# Editing a nanobody against ArsR

Our target was the regulatory protein ArsR from Candidatus Moranbacteria.

Target sequence: MIDLCNFLKIISDKNRLKIICLLGNESLCVCKIFKSLNLSQKLTSHHLGQLKKAGILERKKRGSFAYYNLNKKILKEKSKLLNQLTR

Starting nanobody, numbered sequentially rather than by an antibody scheme: QVQLQESGGGLVQAGGSLRLSCAVSGSLSSIKAVGWYRQAPGKQREFVASIYSRGRRIYRDSVKGRFTISRDNAKNTVYLQMNSLKPEDTAVYYCNAERRRGYGYFDIEHYWGQGTQVTVSS

The two are predicted to dock like this:
């Protein structure tokens, strides 16, 4: 339950939640992420880093581009924990 | 191996509309996304909109509700319908394609068109 609490704290930030929603099922480069959310590149990279450290995102670097996608396994795991709260 | 040809730019008054076209040819089977970037004088090229092969559409925040990206698969053409144009939309608009290379799942090549000028007068 402490692990679920930490997950909820991380995703409660408005910008981090927007990043999660934006990514959906796609792998997006950082350039598309920060422009779509109207955030600075520095602030966006900060949030992406925090989400990656928490295991919520995966990062892949190809040439000069960094791509991010959701870690579906982790999100599925946390969804199961949330469902247990109401059973 | 991918060629992009933009068209549809021009001069328009503020509040007006333009439709940009990007004809895509060459090795089309691995194209993941086609989209638009723009570059105003003295500024870096910046993202405008993309449509992904799975149908997802992504827009920069400042054009949401005004611009619509779409694709005609029969013509291999991607369109950017630009409505309610503002002087700050003035830029050279570049079509971009993201193509997955055959050896790496994450190897992405970027292809660029020559650009089409959009000028929005006040």
């Amino acid at each position: 339950m402490i692990d679920l609490c930490n997950f909820l704290k991380i995703i409660s930030d408005k910008n981090r939640l927007k990043i999660i929603c934006l990514l959906g099922n796609e792998s997006l480069c950082v350039c598309k992420i920060f422009k779509s959310l109207n955030l600075s590149q520095k602030l966006t990279s900060h949030h992406l880093g925090q989400l990656k450290k928490a295991g919520i995102l995966e990062r892949k670097k190809r040439g000069s581009f960094a791509y991010y996608n959701l870690n579906k396994k982790i999100l599925k795991e946390k969804s199961k924990l949330l469902n247990q709260l109401t059973r | 191996q991918v060629q992009l040809q933009e068209s549809g730019g021009g001069l328009v008054q503020a509040g007006g509309s333009l439709r940009l076209s990007c004809a895509v040819s060459g090795s089309l089977s691995s194209i993941k996304a086609v989209g638009w970037y723009r570059q105003a004088p003295g500024k870096q090229r910046e993202f405008v909109a993309s449509i992904y092969s799975r149908g997802r559409r992504i827009y920069r925040d400042s054009v949401k509700g005004r611009f619509t990206i779409s694709r005609d698969n029969a013509k291999n053409t991607v369109y950017l319908q630009m409505n309610s144009l503002k002087p700050e939309d003035t830029a050279v608009y570049y079509c971009n394609a993201e193509r997955r290379r055959g050896y790496g799942y994450f190897d992405i090549e970027h292809y660029w068109g020559q650009g089409t000028q959009v000028t929005v007068s006040s």

Every structure and binding outcome here was computed, and experiments might tell a different story.

## 1. H110N

We began with H110N, in CDR3 of a nanobody that had no reliable placement on the target. When we put this edit into the binder, predicted affinity rose sharply, and the variant became our incumbent. N110 rested against target F65 and hydrogen-bonded to target Y67. Its small amide probably suited that aromatic pair better than a histidine ring did.

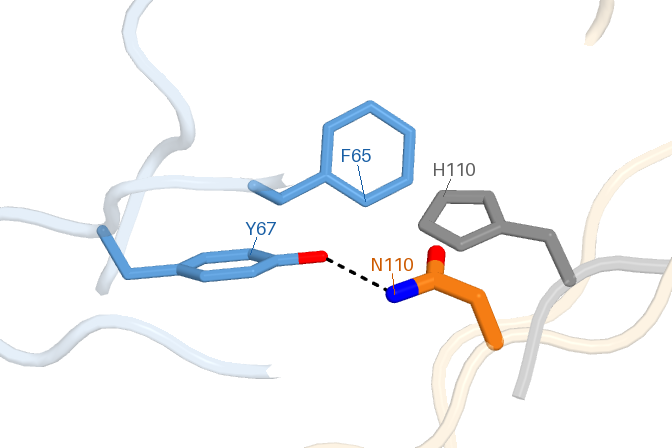
H110N beside target F65 and Y67, with the old side chain gray, the new one orange and target residues blue. Only one of the repeated predictions is pictured each time, with dashes for its possible hydrogen bonds; only those that persist from model to model count as bonds in the text.

## 2. Y105L and N110K

Next came two CDR3 edits. Y105 had leaned on target S27, and N110 on target F65 and Y67. For Y105L with N110K, the computed call was much worse. No dependable pose remained. Losing the asparagine's hydrogen bond may have mattered, but either edit could have been responsible.

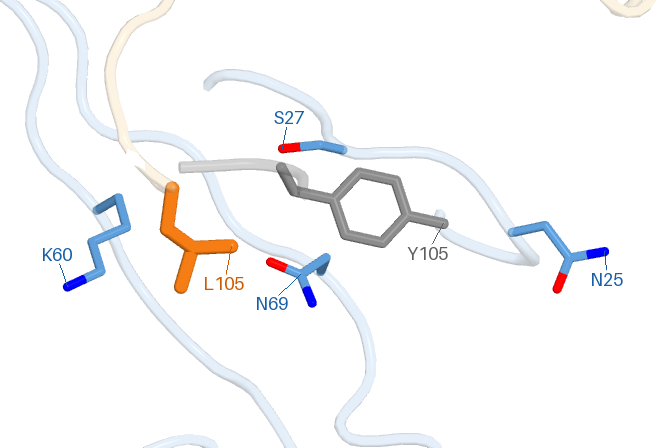
Y105L laid onto the earlier pose, near target N25, S27, K60 and N69.

## 3. S50E and Y59T

Over in CDR2, S50 had hydrogen-bonded to target K32, and Y59 had shared a backbone hydrogen bond with target S36. Given S50E and Y59T, the variant was expected to fall far short of the incumbent in binding. Its placement became uncertain. You might have expected glutamate to welcome a lysine, but perhaps it lacked room, or the threonine unsettled the neighbouring backbone.

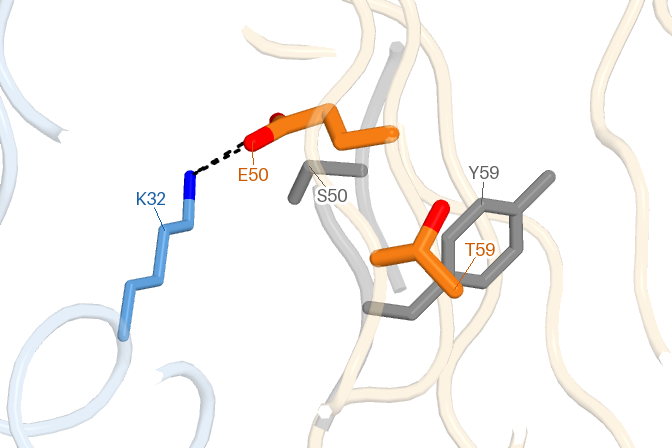
S50E and Y59T, shown with target K32.

## 4. I58A

In the same loop, I58 had packed against target L28. With I58A, the model suggested, the binder might well bind far less avidly. It no longer settled into a clear pose. Alanine was probably too short to preserve that hydrophobic contact.

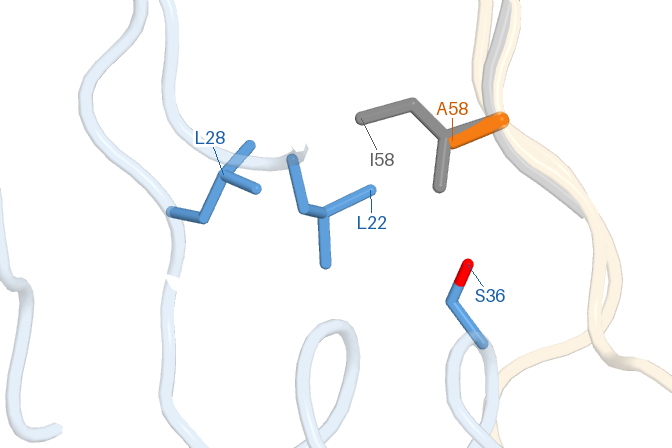
I58A overlaid on the earlier pose, with target L22, L28 and S36.

## 5. Y105N

Back in CDR3, Y105 had lain against target S27. Where Y105N was made, predicted affinity was roughly preserved, and we kept the incumbent. N105 found no lasting partner, while binder R56 gained a hydrogen bond to the backbone of target L23. Either the ring contributed little or the new bond made up for it.

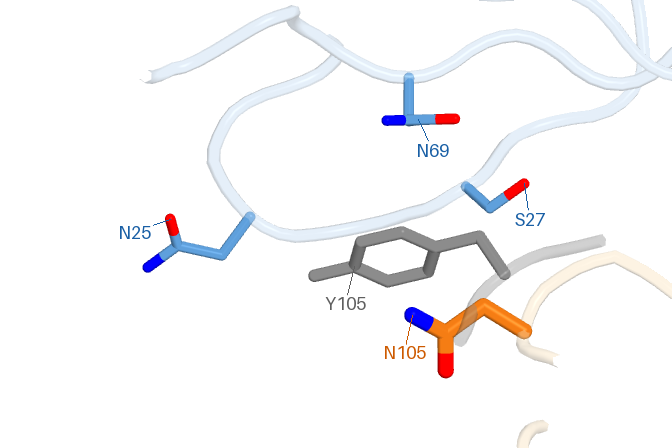
Y105N near target N25, S27 and N69.

## 6. R54H and R101W

Here two arginines changed. R54, in CDR2, had hydrogen-bonded to the backbone of target N25, while R101, in CDR3, had no consistent contact. Modelled affinity after R54H and R101W stood far below the incumbent's. No convincing pose emerged. Histidine may have been too short to reach that backbone, though the bulky tryptophan could also have interfered.

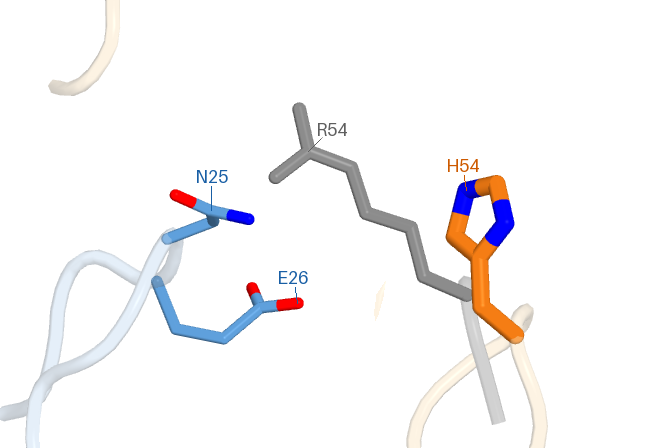
R54H beside target N25 and E26.

## 7. A33D

In CDR1, A33 had only grazed target K32. When we put A33D into the binder, predicted affinity fell steeply. The complex lost its defined arrangement. A nearby lysine was apparently not enough to justify an acid, perhaps because aspartate crowded the site or shed water without forming a good salt bridge.

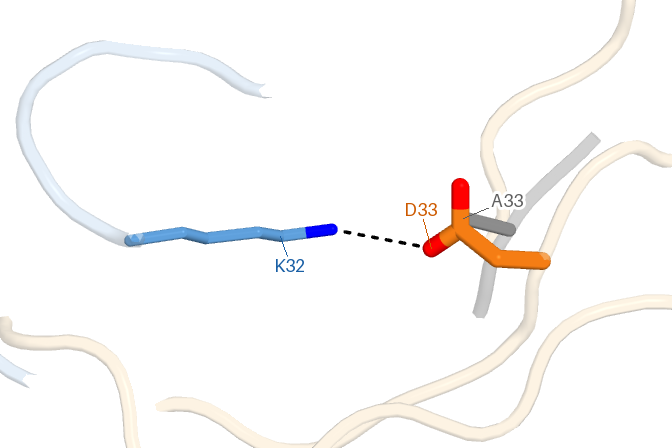
A33D beside target K32.

## 8. Y52L and N110L

Y52, in CDR2, had touched target E26 and L28 and hydrogen-bonded to target K32. Binder N110 had engaged target F65 and Y67. For Y52L with N110L, the predicted verdict was far worse. The binder could not be placed reliably. Leucine's side chain could supply neither hydrogen bond, a plausible cause, although we could not separate the two losses.

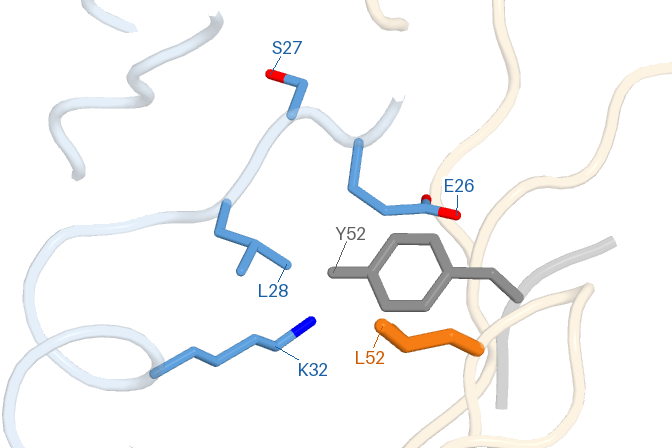
Y52L among target E26, S27, L28 and K32.

## 9. Y105S and F106L

Now for two neighbouring CDR3 rings: Y105 had rested on target S27, and F106 on target K60. Given Y105S and F106L, the variant was expected to surpass the incumbent in binding, and both edits were carried forward.

S105 only brushed target S27 and N69, but L106 nestled among target E58, R59, K60, Y67 and N69. Remember that even charged residues offer stretches of carbon to pack against. Leucine seemed to fit these better than a flat ring, possibly helped by its smaller neighbour, so the credit went to the pair.

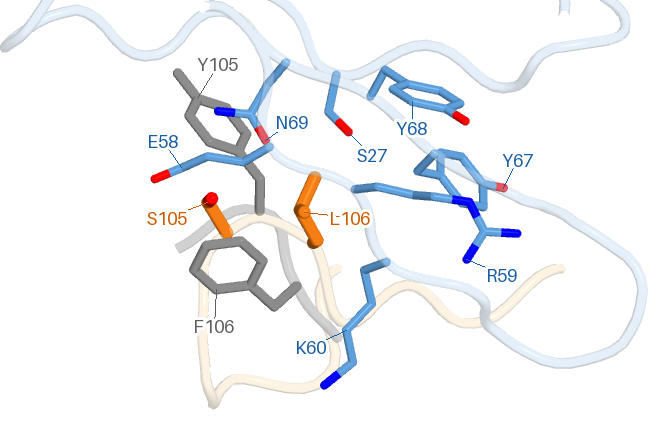
Y105S and F106L with target S27, E58, R59, K60, Y67, Y68 and N69.

## 10. R56E and L106W

In the new incumbent, CDR2's R56 had hydrogen-bonded to the backbones of target C21 and L22 and lain against target E26. Binder L106 had occupied the patch around target K60 and Y67. With R56E and L106W, the binder might well bind much less avidly, according to the prediction. No trustworthy pose survived. Glutamate could not donate those bonds and may have repelled target E26, while tryptophan may have overfilled the patch.

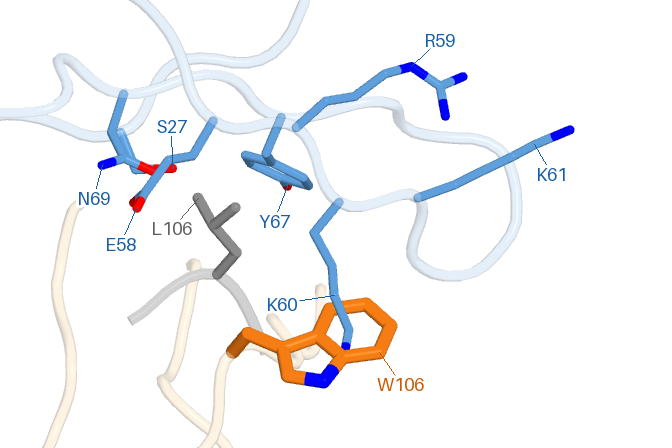
L106W laid onto the earlier pose, near target S27, E58 through K61, Y67 and N69.

## 11. L106E and D107T

Binder L106 had sat in that same patch, and its neighbour D107 had formed a salt bridge with target R62. Where L106E and D107T were made, computed affinity dropped a long way.

E106 formed salt bridges with target K60 and R62, plus a backbone hydrogen bond with the latter, but packed only against K60. T107 skimmed target R62, which binder I108 now leaned on. Meanwhile, binder Y37 lost target C31, and binder E98 lost its packing and hydrogen bond with target Y67. The new charge pairs apparently could not repay those losses.

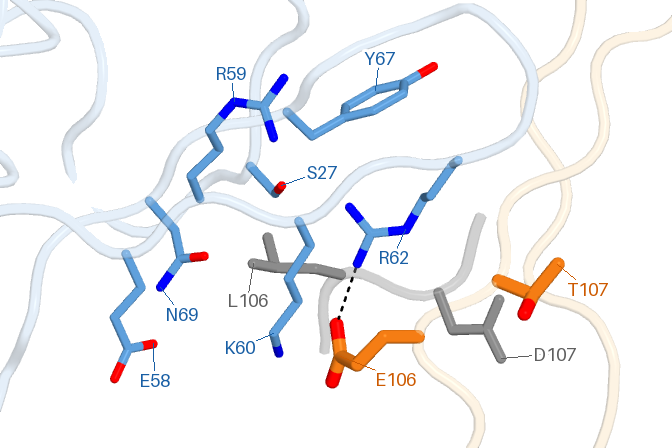
L106E and D107T with target S27, E58, R59, K60, R62, Y67 and N69.

## 12. S105H and L106Y

Binder S105 had lightly touched target S27 and N69, beside the broadly packed L106. Predicted affinity after S105H and L106Y stood below the incumbent's. H105 made no persistent contact, and Y106 reached only target K60, just as phenylalanine had. Binder E98 lost its hydrogen bond to target Y67, and binder N110 its packing on target F65. The two rings may have shifted the whole loop.

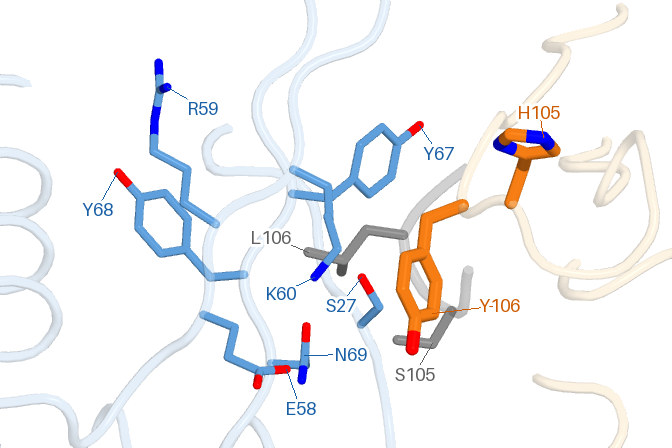
S105H and L106Y with target S27, E58 through K60, and Y67 through N69.

## 13. R56Q and D107S

Binder R56 had held the target backbone at C21 and L22, and binder D107 had paired with target R62. When we put in R56Q and D107S, modelled affinity fell heavily. The pose became indeterminate. Both replacements were polar but neutral, so lost reach or charge, at either position, was a likely explanation.

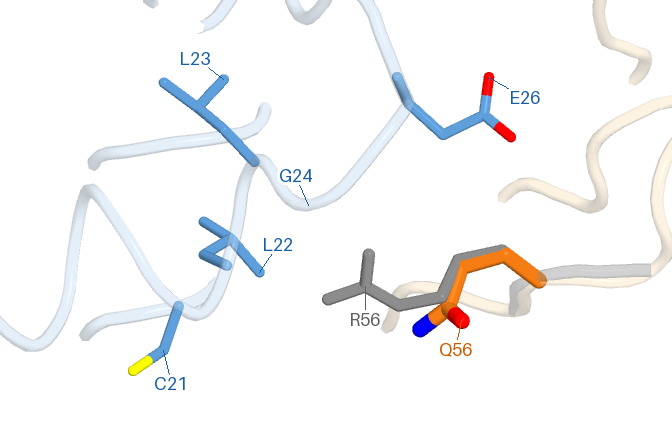
R56Q overlaid on the earlier pose, near target C21 through G24 and E26.

## 14. R57I and R101I

R57, in CDR2, had no regular partner, while R101, in CDR3, now sat near the similarly positive target R62. For R57I with R101I, the computed call was better, and this variant became the incumbent.

I57 still made no steady contact, and I101 just grazed target R62. Binder D107 lost its salt bridge to that arginine and paired with target K60 instead. Relief of repulsion plausibly helped, but neither edit was tested alone.

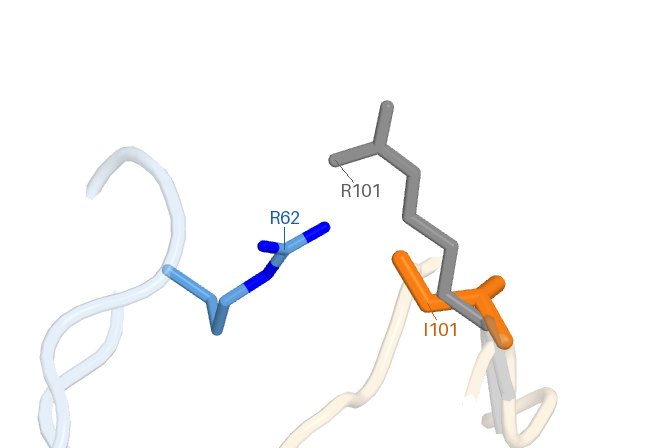
R101I beside target R62.

## 15. G102S and G104N

Neither of these CDR3 glycines had kept in contact with the target. Given G102S and G104N, the variant was expected to roughly equal the incumbent in binding, and the edits were left behind. Neither new side chain engaged the target. Binder S105 gained a hydrogen bond to target S27, and binder D107 packed against target K60, so the contacts did not explain the tie.

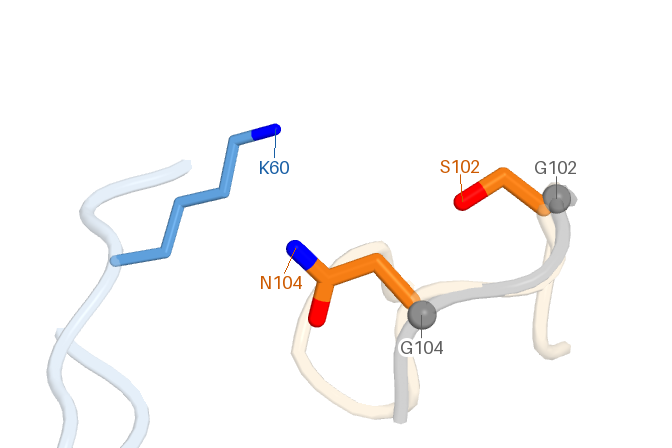
G102S and G104N, shown with target K60.

## 16. S105L

In this incumbent, binder S105 had a backbone hydrogen bond with target S27 and another hydrogen bond to target N69. With S105L, the prediction ran, the binder might well bind far less avidly. It had no well-defined pose. Size alone seemed a poor explanation, since tyrosine had been tolerated here, albeit beside F106. More likely, a purely hydrophobic side chain suited this polar spot badly.

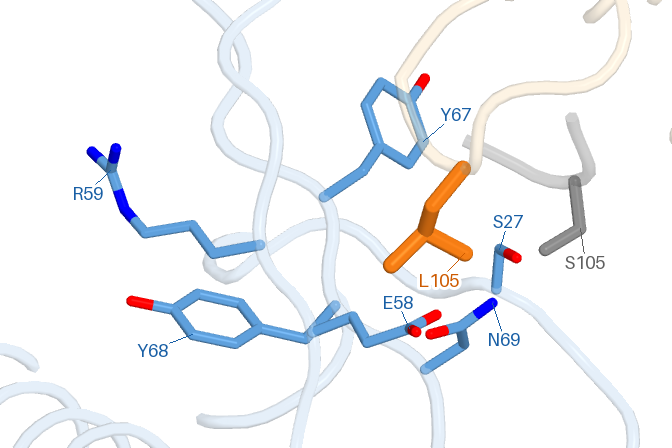
S105L laid onto the earlier pose, near target S27, E58, R59 and Y67 through N69.

## What ArsR wanted from a binder

The best design was variant 14, carrying R57I, R101I, Y105S, F106L and H110N. It was predicted to bind far better than the starting nanobody.

Final sequence: QVQLQESGGGLVQAGGSLRLSCAVSGSLSSIKAVGWYRQAPGKQREFVASIYSRGRIIYRDSVKGRFTISRDNAKNTVYLQMNSLKPEDTAVYYCNAERRIGYGSLDIENYWGQGTQVTVSS

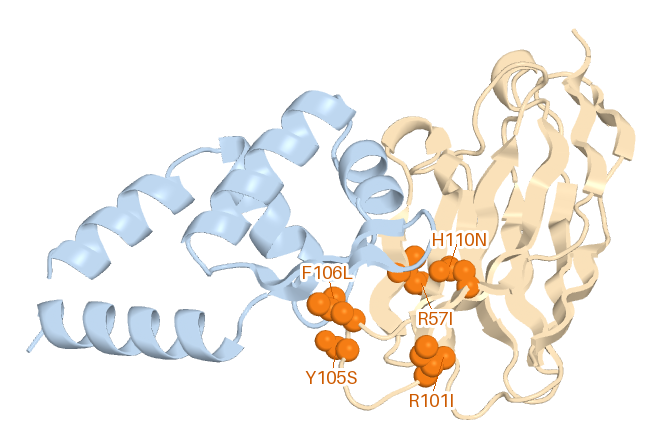
The final complex, with the target pale blue, the binder pale orange and side chains that differ from the start as orange spheres.

So what did the predictions favor? In CDR3, they favored a small amide at 110 against target F65 and Y67, the only gain traced to a single edit. They also favored leucine at 106 together with a small polar residue at 105, and isoleucines replacing the arginines at 101 and, in CDR2, 57.

The favored design kept the rest of CDR2: hydrophobic I58 against target L22 and L28, and the long hydrogen-bond donors R54 and R56 reaching the target backbone. Binder S50, Y52 and E98 surrounded target K32 with polar partners. Framework residues, never edited, completed the interface, including Y37 on target C31, E46 and F47 on target K35, and W112 on target F65.

The predictions argued against alanine at binder position 58, aspartate at 33 and leucine at 105. Less directly, through paired edits, they discouraged rings or an acid at 106 and giving up the hydrogen bonds of CDR2. Above all, they favored preserving close packing over adding an acid simply because a positive target residue lay nearby.